# Substitutions in a minibinder against an FCD domain-containing protein

Target, from Streptoalloteichus hindustanus: MARCGTVFGRYLAAVQRFVAQLDQPEDAARLGGMTRAVLGGDGAAMITFLCTARKCLTTHNAPEGLWAWHEKALAIVIDRAVAGSALERLDSETHQRMLRSYRSAGGSPVDL

Starting binder, 63 residues: MLTKEEEEYYKIKLKALKPLMKKVKKSVKDPEYLKDIEELIMGRVSGGLFPKEYKKVWEKVLG

The two are predicted to dock like this:
């Protein structure tokens, strides 16, 4: 899997800054312990970090801007894992039609 | 309710995620934590709609 580039690195830094401001050493240690593997581009480490960070962001009512970074980082990991096989071959109009169908049924556009 | 096209599209996405999930299952030993990771991924991939239908497809493909 290719290295995550600046988007995930910026998300990583933003989460670490948020946790440092909370004075929660257990959360800081858990997230900090994943940093090396995440920066190394390991997809399993990146998704594990996202899951752990989501719990922290939820528990401490993280600001909307940090949640936006979380969603971008999550999309990069998932879309890169999918793009190498399935979505590169799908018509993008079909993908957008399915997203609109989910929205019409009351679904959240961020979940697609 | 999922259409046939929506179900097939979801299956394609889940099949593409199998290598990632294999790595996650190898590295994450706590079953509660693994369940949380699966829910995070399922929510992103499914759009949050029709959770029973998407869960059935998830288990068929990845289960």
């Amino acid at each position: 899997m290719a290295r995550c580039g600046t988007v995930f690195g910026r998300y990583l830094a933003a989460v670490q800054r948020f946790v440092a401001q909370l004075d929660q050493p257990e959360d800081a240690a858990r997230l900090g312990g994943m940093t090396r593997a995440v920066l190394g581009g390991d997809g399993a480490a990146m998704i594990t970090f996202l899951c752990t960070a989501r719990k922290c962001l939820t528990t401490h009512n993280a600001p909307e801007g940090l949640w936006a970074w979380h969603e971008k980082a999550l999309a990069i990991v998932i879309d890169r894992a999918v793009a190498g096989s399935a979505l590169e071959r799908l018509d993008s109009e079909t993908h957008q039609r399915m997203l609109r169908s989910y929205r019409s049924a009351g679904g959240s556009p961020v979940d697609l | 309710m999922l259409t046939k096209e929506e179900e097939e599209y979801y299956k394609i996405k889940l099949k593409a995620l199998k290598p990632l999930m294999k790595k996650v299952k190898k590295s994450v030993k706590d079953p509660e934590y693994l369940k949380d990771i699966e829910e995070l991924i399922m929510g992103r991939v499914s759009g949050g709609l029709f959770p029973k239908e998407y869960k059935k497809v998830w288990e068929k493909v990845l289960g």

The site is mostly helical. Binder helix 2 lies across target I47, L50, C51 and L74, with R54 and K55 alongside, while helix 1 runs from target M98 past V82 to A44. All structures and binding effects here are computed, not measured.

Each step modifies the baseline, the best design so far, and its substitutions carry forward only if predicted binding improves. Substituted positions are the binder's, and the residues they touch are the target's.

## Both helices and the middle of the site

Step 1 substitutes V to W at position 24, I to W at 41 and R to F at 44. V24 touches A44, I41 touches I47, and R44 lies against L74 and A75. With these in place, predicted binding is far weaker than for the baseline. No reliable pose emerges, perhaps because three added aromatic side chains crowd the interface.

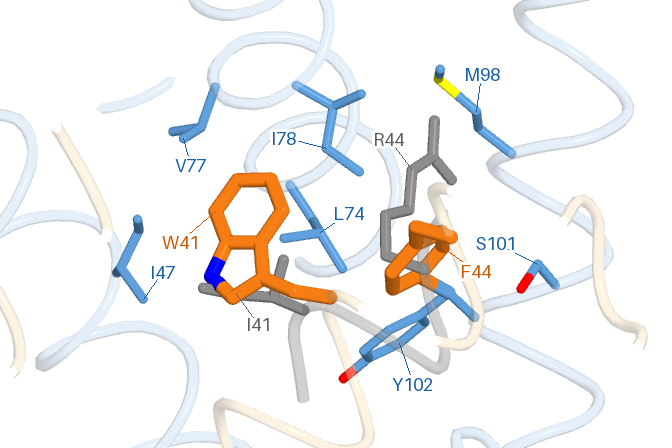
R to F at 44 and I to W at 41 near target I47, L74 and I78, with old side chains gray, new ones orange and target residues blue. Throughout, dashed lines are the polar contacts of just the one model drawn; some don't hold up in repeat predictions, and the text doesn't count them.

Step 2 makes Y to M at position 9, I to L at 12 and A to T at 16. Y9 contacts L87, L90, H95 and M98, I12 meets A86, and A16 meets V82. What this produces is weaker predicted binding. In a shifted pose, M9 reaches only T94, L12 meets L90, and T16 grazes S85 and L87. Binder L40 loses C51 and R54, so poorer packing on both helices may be responsible.

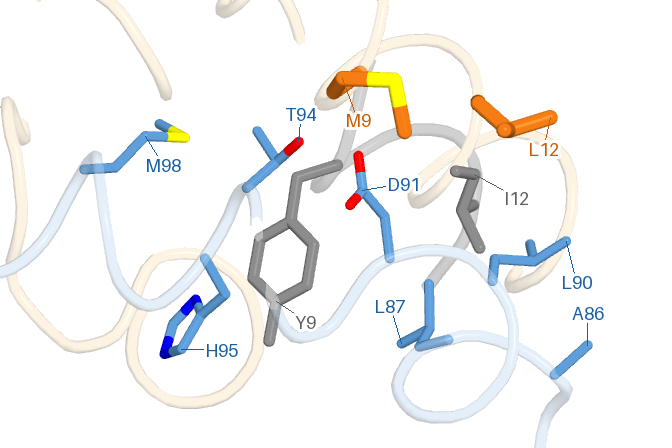
Y to M at 9 and I to L at 12, with target L87, L90, T94 and M98.

Step 3 makes Y to L at position 33 and G to N at 48. Y33 rests on T48, C51 and K55, hydrogen bonding to T52 and the T48 backbone; binder G48, in a loop, has no steady partner. Predicted affinity is about flat, so neither is kept. L33 touches only C51, N48 stays free, and binder I37 gains target T48. The tyrosine's hydrogen bonds appear dispensable.

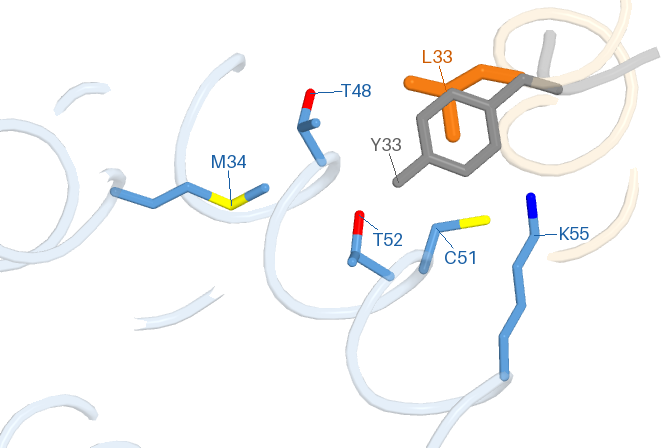
Y to L at 33, with target T48, C51, T52 and K55.

Step 4 makes V to I at position 24, Y to F at 33 and R to Y at 44. V24 touches A44, Y33 spans T48, C51, T52 and K55, and R44 meets L74 and A75. The set seems to help predicted binding and becomes the baseline. I24 adds I47, F33 retains T48 and C51, and binder D36 gains a backbone hydrogen bond with R54. Y44 covers L74, A75, I78 and D79, hydrogen bonding to D79. Broader packing plus that bond plausibly explains the gain, though no substitution is isolated.

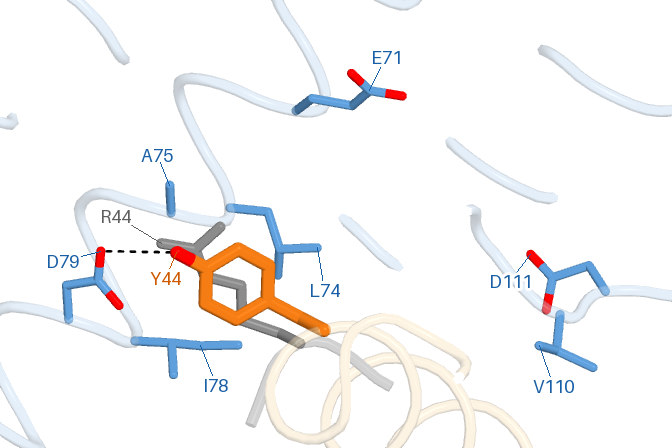
R to Y at 44, with target L74, A75, I78 and D79.

## Helix 1 and its neighbors

Step 5 makes A to I at position 16, I to S at 24 and Y to A at 54. A16 sits against V82, S85 and A86, and I24 against A44 and I47; binder Y54 has no lasting target contact. The variant shows far poorer predicted binding. Its placement is uncertain, leaving crowding at 16, lost packing at 24 and a disturbed helix 3 all possible.

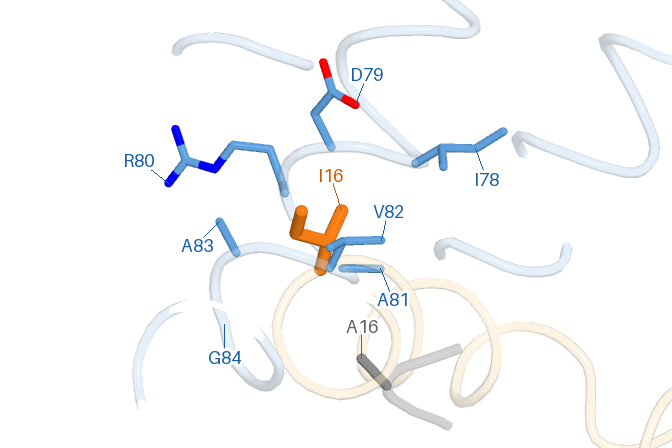
A to I at 16, overlaid on the earlier pose, with target A81 and V82.

Step 6 makes I to F at position 24 and V to Q at 28. I24 contacts A44 and I47, while V28 brushes T48. The pair greatly weakens predicted affinity. No dependable complex forms; a ring may be too bulky beside target A44.

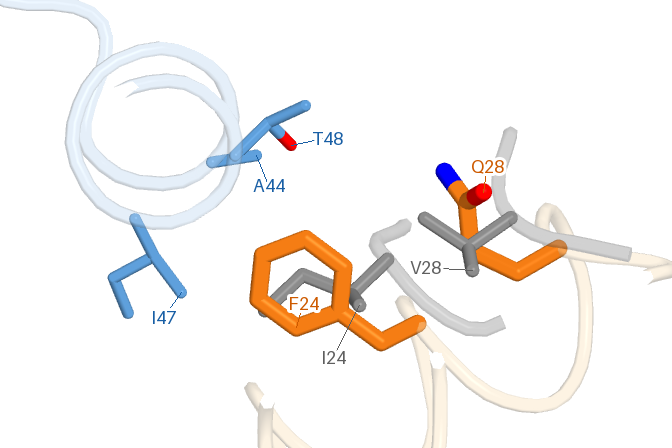
I to F at 24 and V to Q at 28, with target A44, I47 and T48.

Step 7 makes Y to L at position 9, I to E at 12 and I to M at 37, which currently touch M98, L90 and C51 respectively. With these in place, modelled binding is far weaker than for the baseline. The pose shifts, although L9 contacts L87, L90, T94, H95 and M98, and M37 adds I47 and T48. Charge may be the cost: E12 lies against nonpolar L87 and L90, and binder E5 approaches target D91.

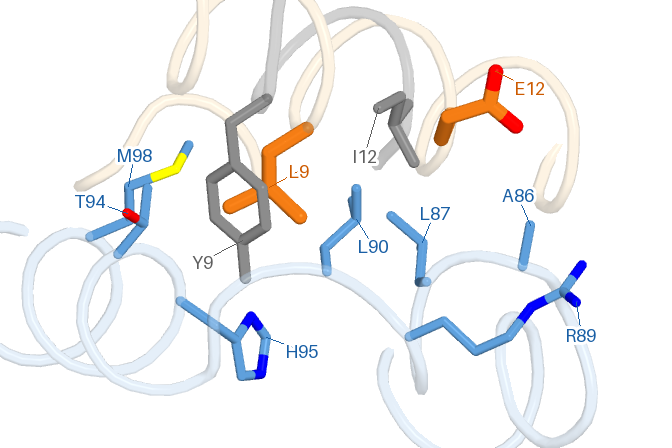
Y to L at 9 and I to E at 12, with target L87, L90 and M98.

Step 8 makes A to I at position 16, I to L at 24 and I to M at 37. A16 meets V82, S85 and A86, I24 meets A44 and I47, and I37 meets C51. What this produces is much weaker predicted binding, without a credible pose. All three remain nonpolar, suggesting that shape matters too.

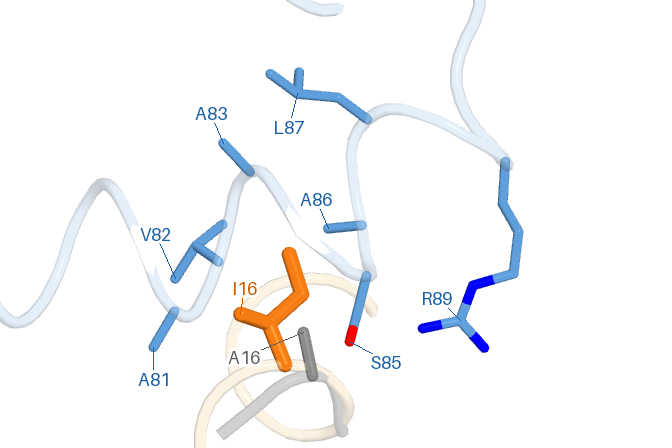
A to I at 16, overlaid on the earlier pose, with target V82, S85 and A86.

## Helix 2 between target C51 and D79

Step 9 makes F to Y at position 33, Y to L at 44 and Y to I at 54. F33 touches T48 and C51, Y44 covers L74, A75 and I78 and bonds to D79, and Y54 has no steady target partner. Predicted affinity is down. The binder docks differently: Y33 meets C51, R54 and L74 and hydrogen bonds to H70, L44 retains only I78 and D79, and I54 stays clear. Losing the ring and hydroxyl at 44 may release the original pose.

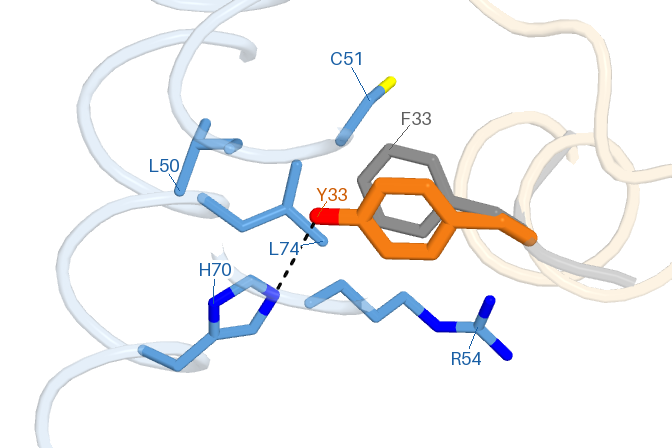
F to Y at 33, with the old binder overlaid on the new pose, near target C51, R54 and H70.

Step 10 makes A to G at position 16, L to I at 40 and Y to R at 44. A16 contacts V82, S85 and A86; L40 contacts L50, C51, R54 and L74; Y44 contacts L74, A75, I78 and D79. The set seems to hurt predicted binding badly. The pose shifts, with G16 skimming S85 and L87, I40 meeting L74 and I78, and R44 forming a salt bridge with D79. Binder L20 loses G43 and I24 loses A44 and I47, packing that new charge pairs apparently cannot replace.

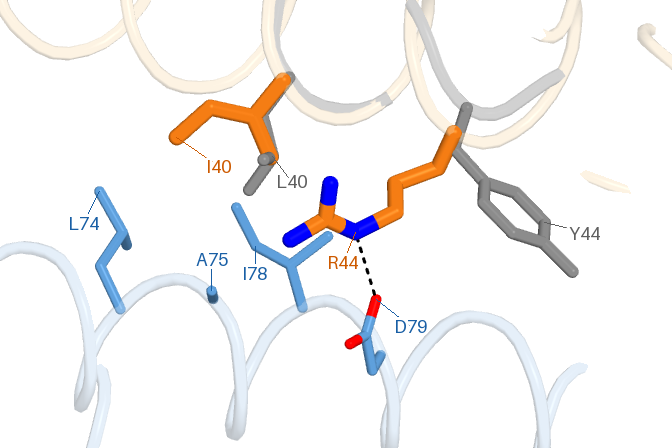
L to I at 40 and Y to R at 44, with the old binder overlaid on the new pose, near target L74, I78 and D79.

Step 11 makes Y to I at position 10 and L to Q at 40. Y10 has no steady contact; L40 sits among L50, C51, R54 and L74. The variant shows poorer predicted binding. The binder moves, I10 reaches M98, and Q40 loses both leucines, probably because an amide suits that nonpolar patch poorly.

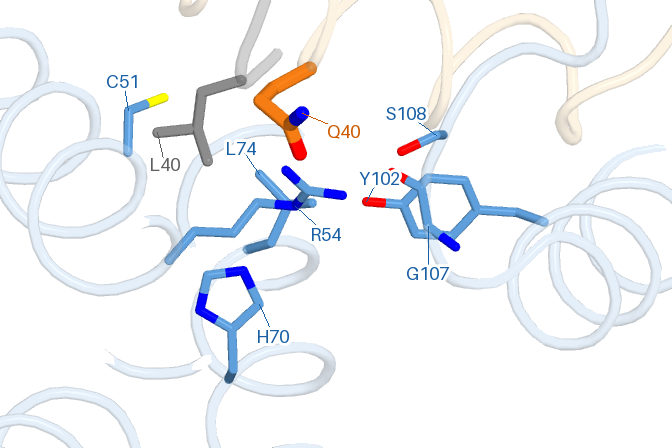
L to Q at 40, with target C51, R54 and L74.

Step 12 makes Y to F at position 10 and D to G at 36. Y10 lacks a regular partner, while D36 has a salt bridge with K55 and a backbone hydrogen bond with R54. The pair weakens predicted affinity. F10 stays unengaged, G36 keeps only the backbone bond, and binder Y44 loses packing against D79. The missing salt bridge and glycine's poor helix propensity are plausible causes.

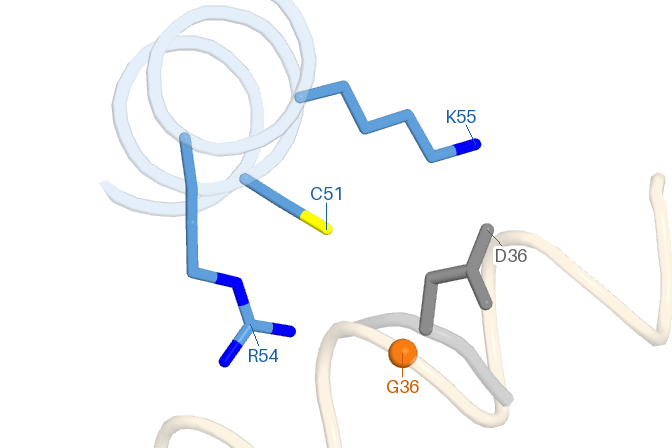
D to G at 36, with target R54 and K55.

Step 13 makes I to F at position 41 and G to H at 47. I41 touches target I47 and I78; binder G47 has no steady contact. With these in place, predicted binding is far weaker than for the baseline. F41 moves onto L74 and I78, and H47 hydrogen bonds to E71. Helix 1 loses contacts with V82, G43 and A44 as the pose shifts, suggesting that the ring wedges it away.

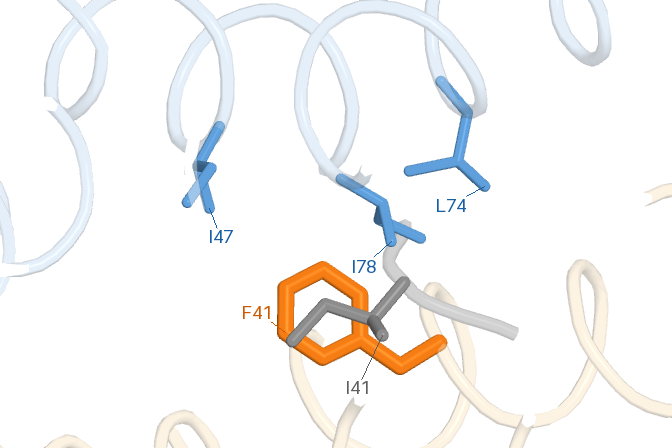
I to F at 41, with the old binder overlaid on the new pose, near target I47, L74 and I78.

## Along target D42 to K55, and the opposite rim

Step 14 makes K to W at position 23 and F to T at 33. K23 forms a salt bridge with D42, and F33 rests on T48 and C51. What this produces is far weaker predicted binding, with no trustworthy pose. Threonine may pack less well than tyrosine, phenylalanine or leucine, or tryptophan may crowd the edge.

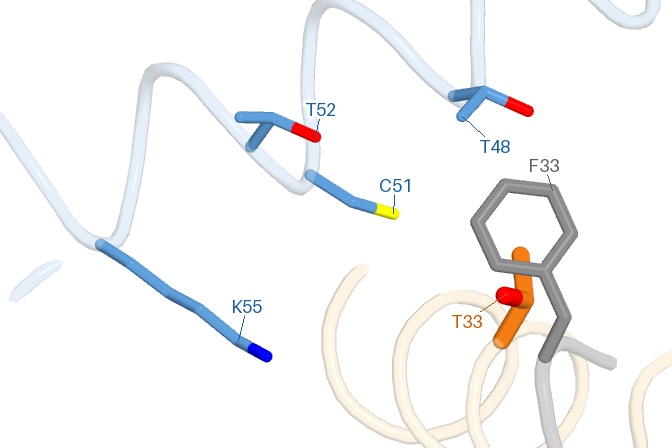
F to T at 33, with target T48 and C51.

Step 15 makes E to D at position 6 and K to E at 23. E6 has no steady contact in this baseline, and K23 pairs with D42. Predicted affinity is up, and both substitutions join the baseline. D6 only brushes R97 and E23 grazes A44, while binder Y9 gains T94 and A16 gains L87. Helix 1 may settle better, but with a salt bridge gone, the contacts do not clearly explain the gain.

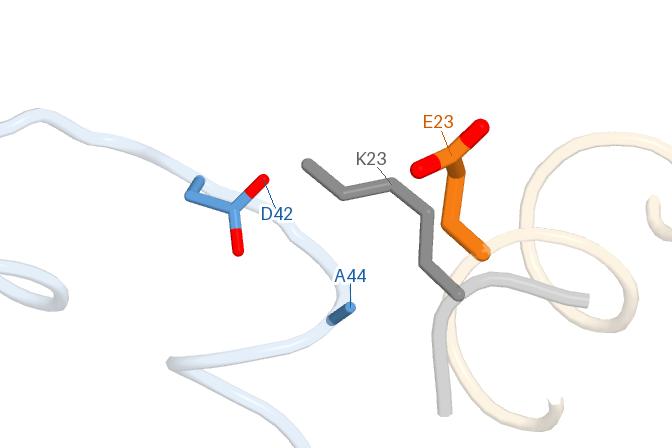
K to E at 23, with target D42 and A44.

Step 16 makes D to W at position 36 and L to W at 40. D36 pairs with K55, and L40 contacts L50, C51, R54 and L74. The pair seems to hurt predicted binding severely. No convincing placement emerges, probably because the large rings overfill the site while the salt bridge is lost.

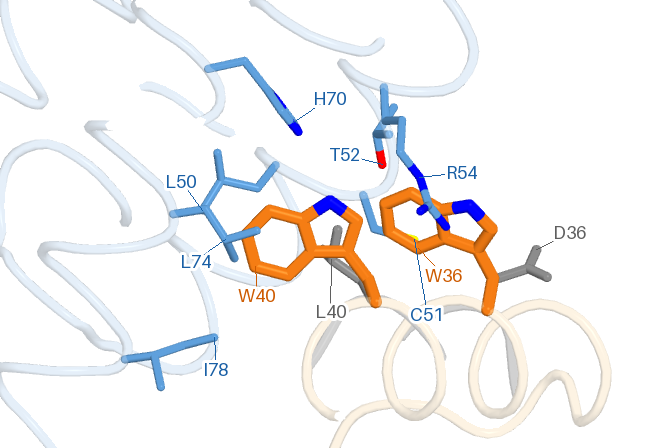
D to W at 36 and L to W at 40, overlaid on the earlier pose, with target L50, C51, R54 and L74.

Step 17 makes K to R at position 15 and I to F at 37. K15 grazes L87, and I37 sits against I47 and C51. The variant shows far poorer predicted binding. Its pose is unresolved; crowding at 37 seems a likelier cause than the conservative substitution at 15.

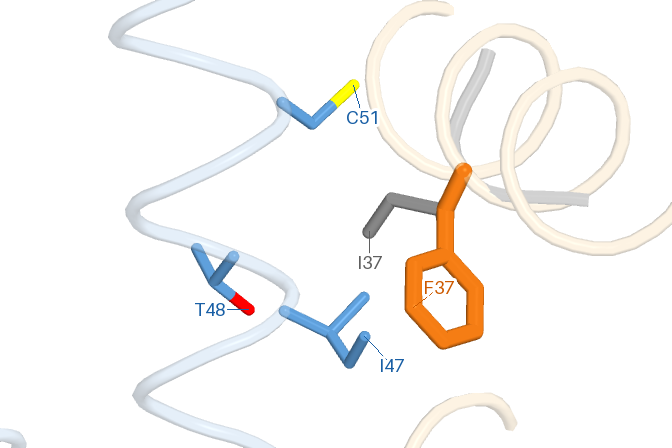
I to F at 37, overlaid on the earlier pose, with target I47, T48 and C51.

## The whole interface

The best design comes from step 15 and is predicted to bind far better than the start, with a confidently modelled interface. It carries E to D at position 6, K to E at 23, V to I at 24, Y to F at 33 and R to Y at 44.

Final binder: MLTKEDEEYYKIKLKALKPLMKEIKKSVKDPEFLKDIEELIMGYVSGGLFPKEYKKVWEKVLG

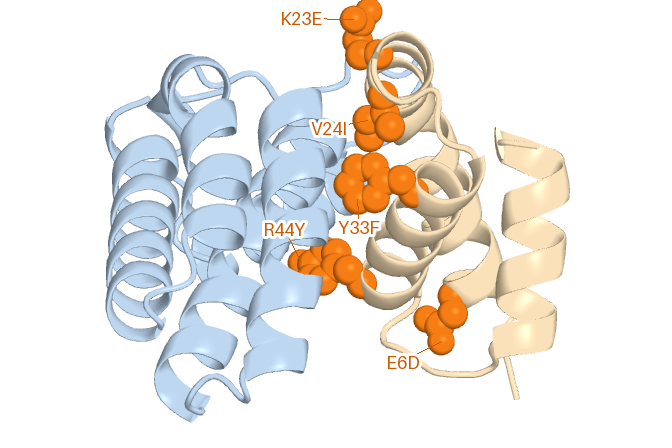
The final complex, with the target pale blue, the binder pale orange and side chains that differ from the start as orange spheres.

The predictions favor a closely fitted aliphatic center on binder helix 2, with I37, L40 and I41 over target I47, L50, C51, L74 and I78. Around it, they favor a sizeable hydrophobic residue at 33, aspartate at 36 facing target K55, and tyrosine at 44 to pack and hydrogen bond to target D79.

On helix 1, they favor Y9 and I12 near target T94 and M98, small A16 with L17 against target V82, and L20 with a beta-branched residue at 24 near target A44. Binder D6 and E23 are favored as a pair, for unclear reasons.

Because substitutions come in groups, these preferences are inferences. The predictions argue against large rings at 24, 37, 40 or 41, polar groups at 12 or 40, and replacing alanine at 16. Extra contacts count for little when they come with a displaced binder.